A binder for this site has to cover exposed aromatic and methionine side chains while accommodating the charged and polar groups around them. Burying the first kind is generally favorable, whereas burying the second without a partner has a cost. The target is an Activator of Hsp90 ATPase homolog 1-like protein from Bacteroidota, and the binder is an 82-residue minibinder.

Target sequence: METLNFTIQINATPEKVWNSLWDVENYKIWTNPFCNGSYYKTDNFTEGSKIHLLTPSGEGMYSVLETVKENAFLAFKHLGDIKNFEEMPIVGESGTWTGAMETYALNEIENGTELIVNVDTLESYVGFMKKTFPLALNELKRISEN

Starting binder: QSIEELSSRLSPQHAGGYFMQAAREAVEYARENGIGPDDFTEEEIRRILYKVVGTDPEEDPDVFSPEVVEILYELARLILAQ

Here is the predicted structure of the unmutated complex.
Amino acid sequence: METLNFTIQINATPEKVWNSLWDVENYKIWTNPFCNGSYYKTDNFTEGSKIHLLTPSGEGMYSVLETVKENAFLAFKHLGDIKNFEEMPIVGESGTWTGAMETYALNEIENGTELIVNVDTLESYVGFMKKTFPLALNELKRISEN
Amino acid sequence: QSIEELSSRLSPQHAGGYFMQAAREAVEYARENGIGPDDFTEEEIRRILYKVVGTDPEEDPDVFSPEVVEILYELARLILAQ
Repeated sequence: METLNFTIQINATPEKVWNSLWDVENYKIWTNPFCNGSYYKTDNFTEGSKIHLLTPSGEGMYSVLETVKENAFLAFKHLGDIKNFEEMPIVGESGTWTGAMETYALNEIENGTELIVNVDTLESYVGFMKKTFPLALNELKRISEN
Repeated sequence: QSIEELSSRLSPQHAGGYFMQAAREAVEYARENGIGPDDFTEEEIRRILYKVVGTDPEEDPDVFSPEVVEILYELARLILAQ
């Protein structure tokens, strides 16, 4: 497992960037390069809450919102897979993702926001993530700056 | 390996949906062209993956690991065999 780092500067306030990241409709837009129609579900967007990161066909992950500092920092702690809209048990090979971290840090800079993303990635997916994450972050930049 | 076992290997983080979409597109392509599970190739899967991401294999030859291609190939073949 390897931690990938992505950085992008966005000409918008941290509050605007935070809304672009986590507003339900905006999330679908910037994550579209990963999967058409990707979305999330949670009862509460607060620390310690469970979150489902989903596709329309019911594949995805369930995670904990490990840290939520509004307009500043978010950490996902990934737990396991979702199939057919159901959480799968953490057993065997599916347990290899348990505890993988994905973090979003927003730092105010002179002309906007510096977003720093760190994501723990399995070796087999490093090439895909290195290609698609920048495409997604460019969409995030586009919607944040308009 | 079963369809369930193979599909569980394709669902990490944000990536799993595109791989499952690619598998479904591969099955649809094979059915439309009369390609059976014994005639389907890994090269066809690779071509579909690059189409889904919208990039050129000559520009980005290392986007998909051999393991991802193999999993998608086996998954598509098993679905076709049903």

All structures and binding outcomes here are computed, and none is measured at the bench. Each trial modifies the current lead, which at first is the starting binder.

Trial 1 is P12->A + Q13->E. In terms of binding the target, the pair presumably makes the binder inferior to the current lead. In the lead, both loop residues rest against target W97, with P12 also meeting target Y125 and Q13 meeting target M61. The variant cannot be placed reliably, so its new contacts are unknown.

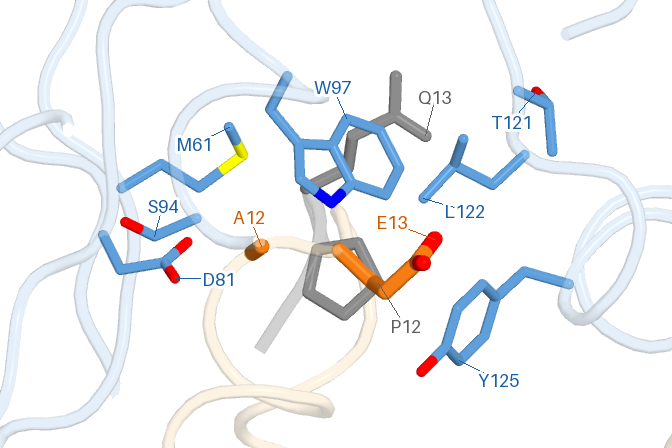
P12->A + Q13->E near target M61, W97 and Y125, overlaid on the earlier pose, with old side chains gray, new ones orange and target residues blue. Dashes in these pictures mark polar contacts in a single prediction; the discussion ignores those that don't recur across predictions.

Trial 2 is S7->L + H14->S. There is reason to expect that it weakens binding. Binder H14 lies against target F34 and hydrogen-bonds to target E102, a double role that serine may be too short to fill. Binder S7 bonds to target K83 through its backbone. No dependable pose shows what survives.

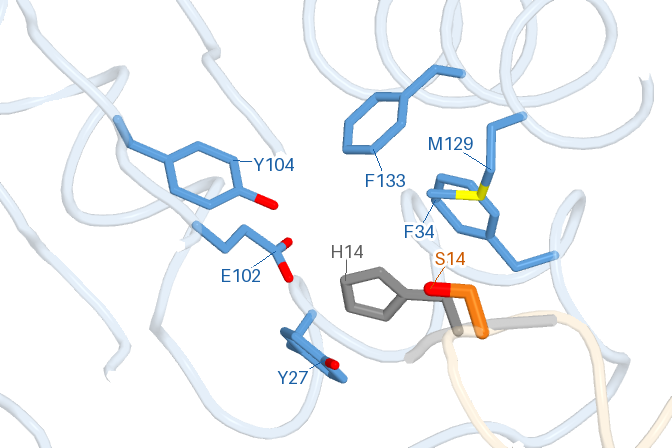
H14->S near target Y27, F34 and E102.

Trial 3 is S7->L + Q13->L + H14->N. Bearing these substitutions, the binder is predicted to bind less strongly. Leucine at binder position 13 cannot reproduce glutamine's hydrogen bond to the backbone of target D120, and asparagine lacks the histidine ring. The placement is too uncertain to tell which matters.

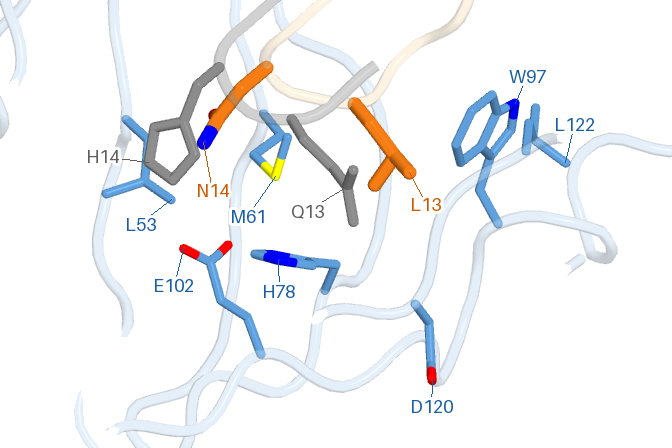
Q13->L + H14->N near target M61, W97, E102 and D120.

Trial 4 is S7->A + P12->E + V53->M. For binding, this set presumably leaves the binder far inferior to the current lead. A charged, flexible residue replaces the proline beside target W97 and Y125, while binder V53 only grazes target F128 and K131 to begin with. Without a trustworthy pose, the size of the drop is unexplained.

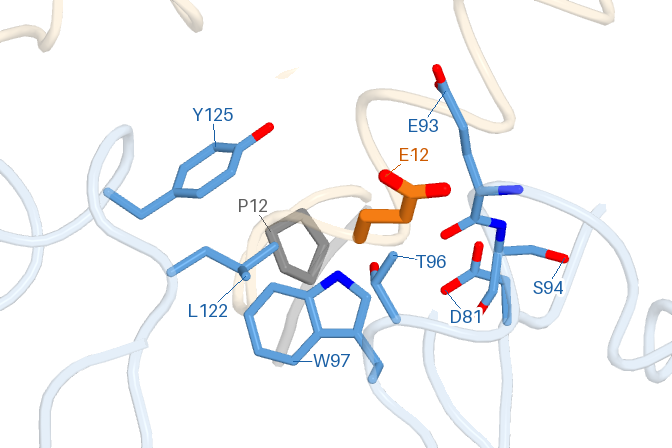
P12->E near target D81, W97 and Y125, overlaid on the earlier pose.

Trial 5 is P12->L + Q13->S + H14->V. Weaker binding is to be expected. Three consecutive binder residues that cover target W97, M61 and F34 are replaced at once. No clear arrangement emerges, though the result suggests that this loop is sensitive to wholesale replacement.

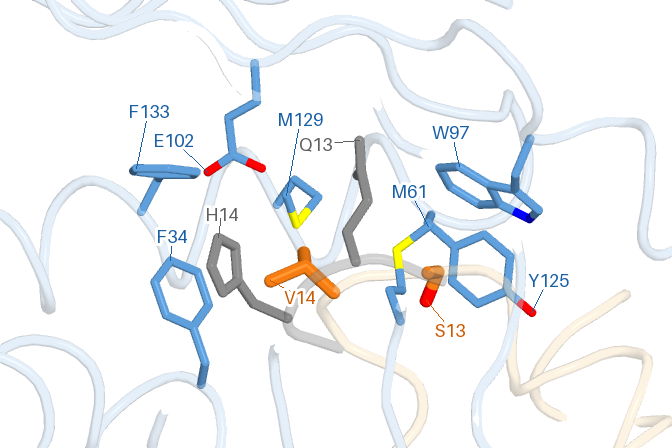
Q13->S + H14->V near target F34, M61, W97 and E102, overlaid on the earlier pose.

Trial 6 is M20->K + R24->Q + E67->L. With these changes, the binder is predicted to hold the target less strongly. In the lead, M20 leans on target E59, R24 forms a salt bridge with it, and E67 hydrogen-bonds to target S124. Lysine might in principle take over the salt bridge, but the modelled complex is too doubtful to say.

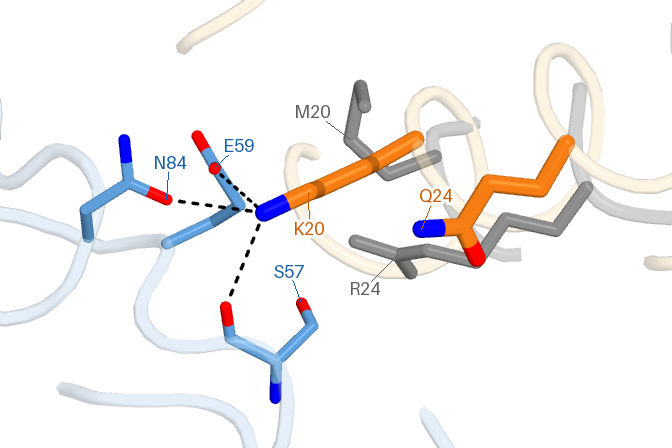
M20->K + R24->Q near target S57 and E59.

Trial 7 is R9->K + E67->M. As a partner for the target, this variant is presumably inferior to the current lead. Binder R9 bonds to target Y125 through its backbone, which lysine shares, while methionine is a poor substitute for E67 as a hydrogen-bond acceptor. The pose is unresolved, so neither change can be singled out.

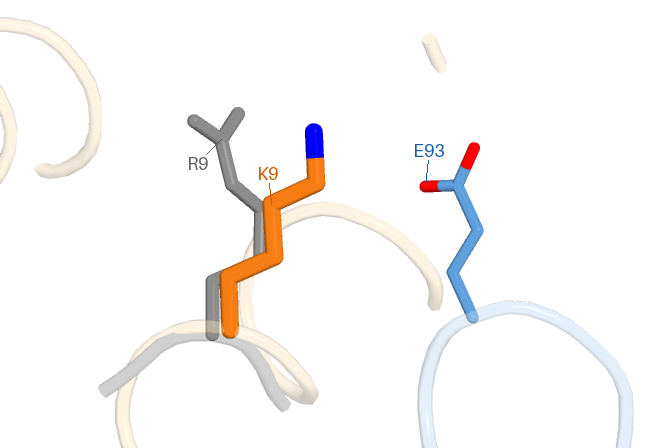
R9->K near target E93.

Trial 8 is P12->R + A15->E. There is reason to expect weaker binding. Two compact, nonpolar binder residues that touch target W97, Y125 and F128 become long and charged. That may suit an aromatic surface poorly, although no credible pose is available to check.

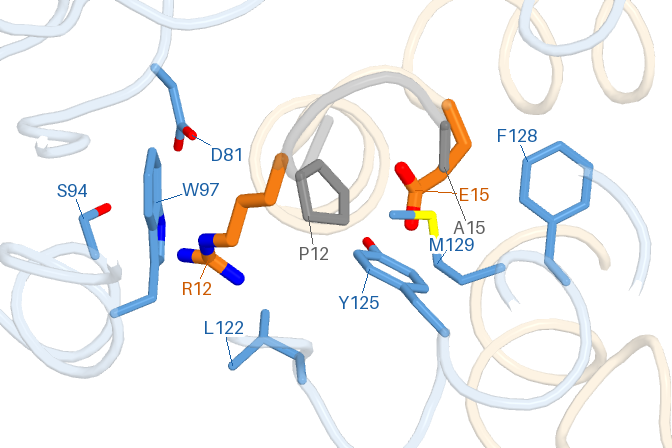
P12->R + A15->E near target W97, Y125 and F128.

Trial 9 is Q13->E + T55->Y + I79->L. Bearing these substitutions, the binder is predicted to bind much more strongly, and all three are carried forward. Binder T55 contacts only target K131, whereas Y55 spreads over target F128, K131 and L135 and hydrogen-bonds to T132. A broad ring with a polar tip plausibly suits that mixed helical surface.

Binder E13 keeps target M61, gives up W97 and D120, and gains a hydrogen bond to H78, despite lying near the like charge of target E102. Binder L79 makes no lasting contact. Tyrosine is an attractive explanation, but the changes are not separated, and Q13->E also appears in the weaker variant of trial 1.

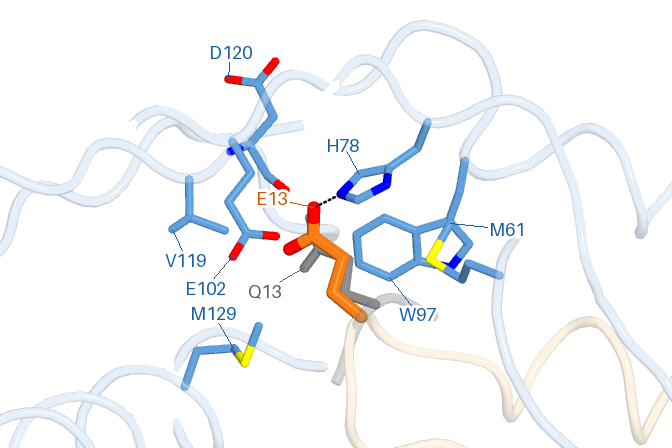
Q13->E near target M61, H78, W97 and E102.

Trial 10 is G17->A + E25->K + V53->R. In binding terms, the combination presumably falls far below the current lead. Binder A17 settles against target E59 and G60, R53 reaches the backbone of target P33 and F34 and lies on F128, and K25 has no persistent partner. However, the binder shifts, losing the bond from E13 to target H78 and the contact of P12 with target Y125. Added contacts evidently need not yield a net gain.

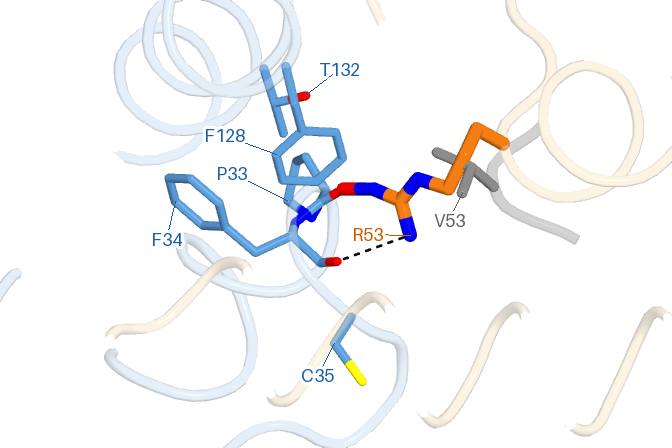
V53->R near target P33, F34 and F128.

Trial 11 is V53->K + V63->N + V68->M. There is reason to expect much weaker binding. Binder V63 shares a backbone hydrogen bond with target F128 and rests on K131, but N63 hardly reaches either. Binder M68 retains target Y125 while losing S124, and K53 finds no partner. Binder Y55 also leaves target F128, so a looser fit along this target helix is a likely cause.

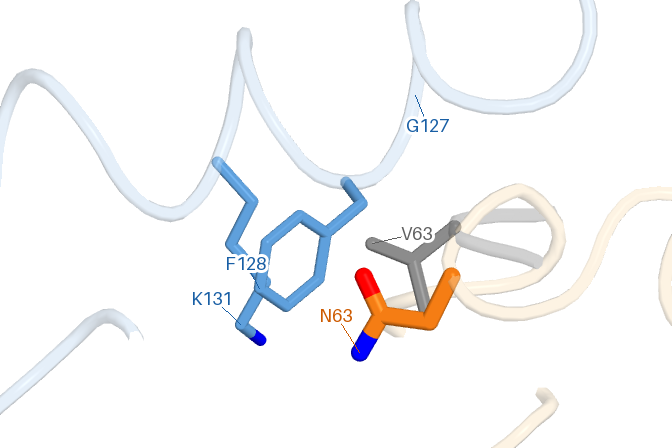
V63->N near target G127, F128 and K131.

Trial 12 is V53->R + L75->I. So modified, the binder is predicted to bind far less strongly. Here neither new side chain engages the target consistently. Binder Y55 loses its contact with target F128 and its bond to T132, which suggests an indirect disturbance of the interface.

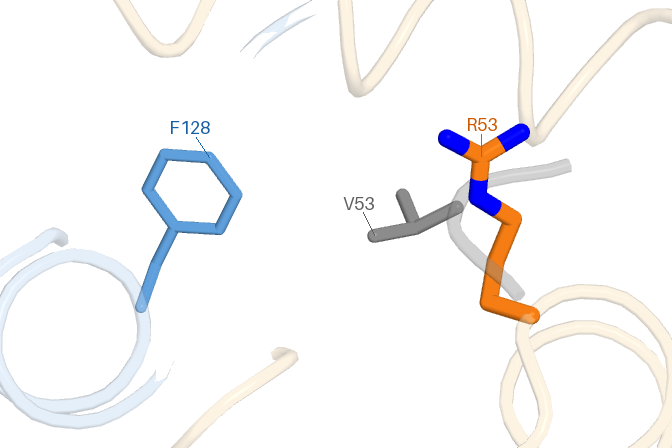
V53->R near target F128.

Trial 13 is P12->L + Y18->F + V68->W. For binding, these changes presumably make the binder far inferior to the current lead. Binder Y18 covers target F34 and C35 and hydrogen-bonds to N36, while F18, lacking the hydroxyl, rests on target F128 instead. Binder L12 trades target Y125 for D81, and W68 adds a bond to the backbone of target S124. Binder bonds to target K83 also disappear, so the cost may be spread over several sites.

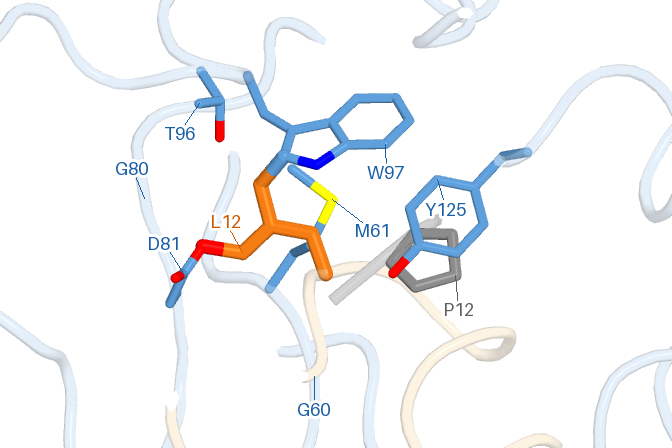
P12->L near target D81, W97 and Y125.

Trial 14 is E25->K + V53->R. Much weaker binding is expected. Binder R53 bonds to the backbone of target P33, and K25 again has no stable contact. Binder E13 and H14 lose their hydrogen bonds to target H78 and Y27, respectively. This is trial 10 without G17->A, so the predicted drop does not require the alanine.

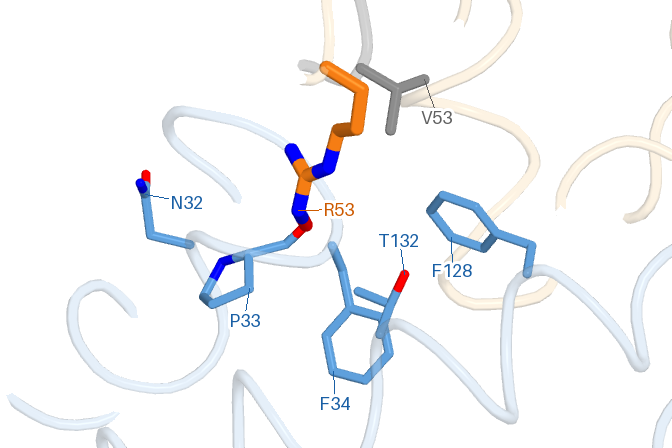
V53->R near target P33, F34 and F128.

Trial 15 is L10->I + E13->N + Y55->D. Bearing these substitutions, the binder is predicted to bind much less strongly. Binder D55 forms a salt bridge with target K131 but surrenders tyrosine's contacts with F128, T132 and L135. Binder N13 lacks the bond to target H78, and I10, like leucine, only skims target Y125. One exposed ion pair may be poor compensation for the ring.

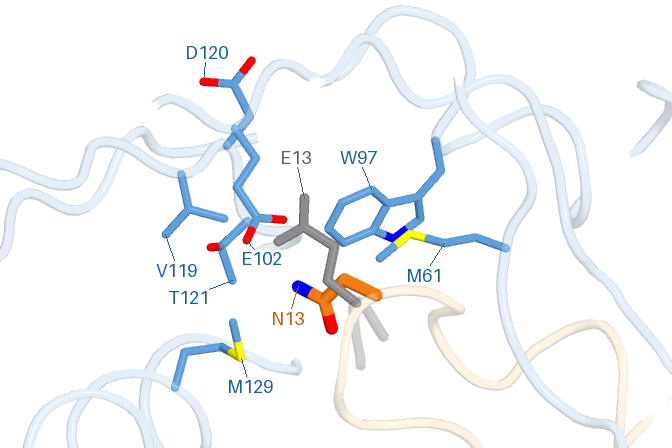
E13->N near target M61, W97 and E102.

Trial 16 is E13->S + A15->G + F19->H. In terms of binding, the result is presumably far inferior to the current lead. Binder S13 scarcely reaches target M61 and H78, G15 loses alanine's contact with target F128, and H19 keeps only Y125 of the target Y125/F128 pair. Each change thins the interface, and glycine may also destabilize the binder's second helix.

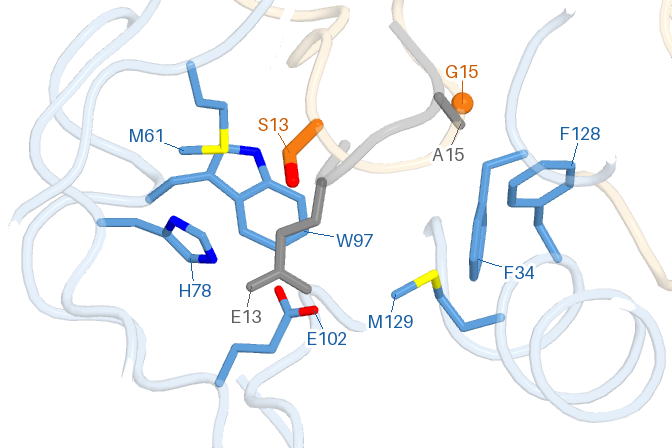
E13->S + A15->G near target M61, H78 and F128.

Trial 17 is V53->R + E58->D. There is reason to expect stronger binding, and both changes enter the current lead. Where valine only brushes target F128, R53 lies against it and hydrogen-bonds to the backbone of target P33 and F34. The binder repositions, with S11 gaining a bond to target D81 and L10 replacing R9 as the backbone partner of target Y125.

Binder D58 has no regular target contact. Since V53->R accompanies large predicted losses in trials 10, 12 and 14, and makes these same contacts in trial 10, its bonds alone do not explain the gain. Its value appears to depend on the accompanying changes.

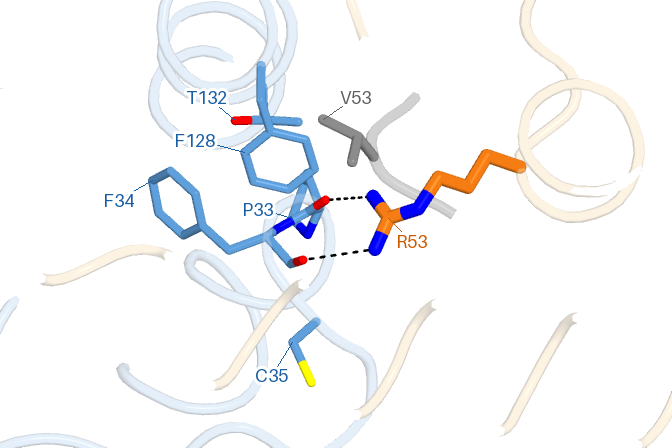
V53->R near target P33, F34 and F128, with the earlier binder overlaid on the new pose.

Trial 18 is G17->A + I45->F. With this pair, the binder is predicted to bind about as strongly as the current lead, and neither change is kept. Binder A17 contacts target E59 and G60 where glycine offered little, while F45 makes no sustained contact. Binder R53 loses target F34 and F128, so gains and losses may cancel.

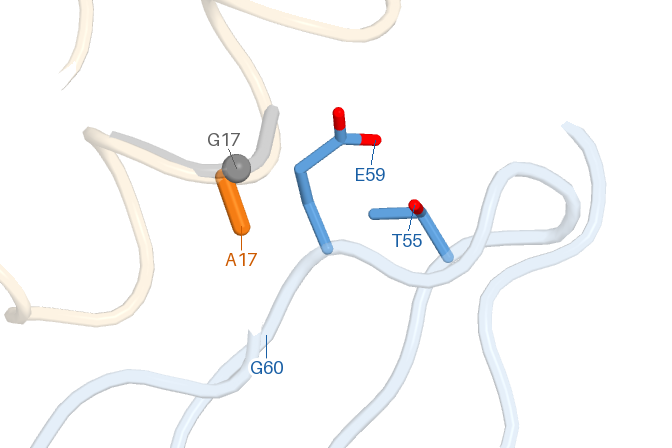
G17->A near target T55, E59 and G60.

The best design overall comes from trial 17 and carries Q13->E + V53->R + T55->Y + E58->D + I79->L. It has a confidently modelled interface and is predicted to bind far more strongly than the starting binder.

Final binder: QSIEELSSRLSPEHAGGYFMQAAREAVEYARENGIGPDDFTEEEIRRILYKVRGYDPDEDPDVFSPEVVEILYELARLLLAQ

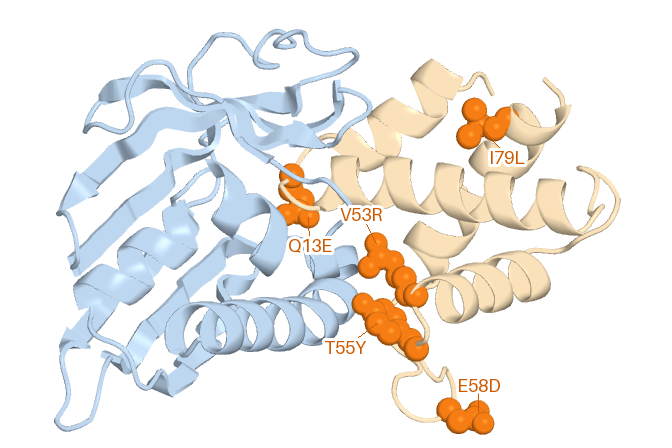
The whole final complex, with the target pale blue, the binder pale orange and side chains that differ from the start as orange spheres.

The predictions favor a binder that covers target Y125 and F128 with nonpolar side chains: aromatic rings at binder positions 18 and 19, supported by A15, V63, F64 and V68. Tyrosine at binder position 18 also covers target F34 and C35, and a large ring at 55 spans target K131 and L135. The loop of P12, E13 and H14 appears best preserved, though its partners vary with the pose. In the final model, E13 meets target L122 and Y125, and H14 meets target M61.

Around this center, the favored designs pair binder R24 with target E59 and binder D60 with target K131, while binder S7 and S11 hydrogen-bond to target K83 and D81. A long hydrogen-bond donor at binder position 53 can reach the backbone of target P33 and F34, but arginine is favored there only alongside D58 among the combinations tried.

The predictions argue against replacing proline 12, stripping nonpolar surface from binder positions 15, 19 and 63, or trading the ring at 55 for a small charged group. Because every trial combines changes, these preferences for individual positions remain inferences.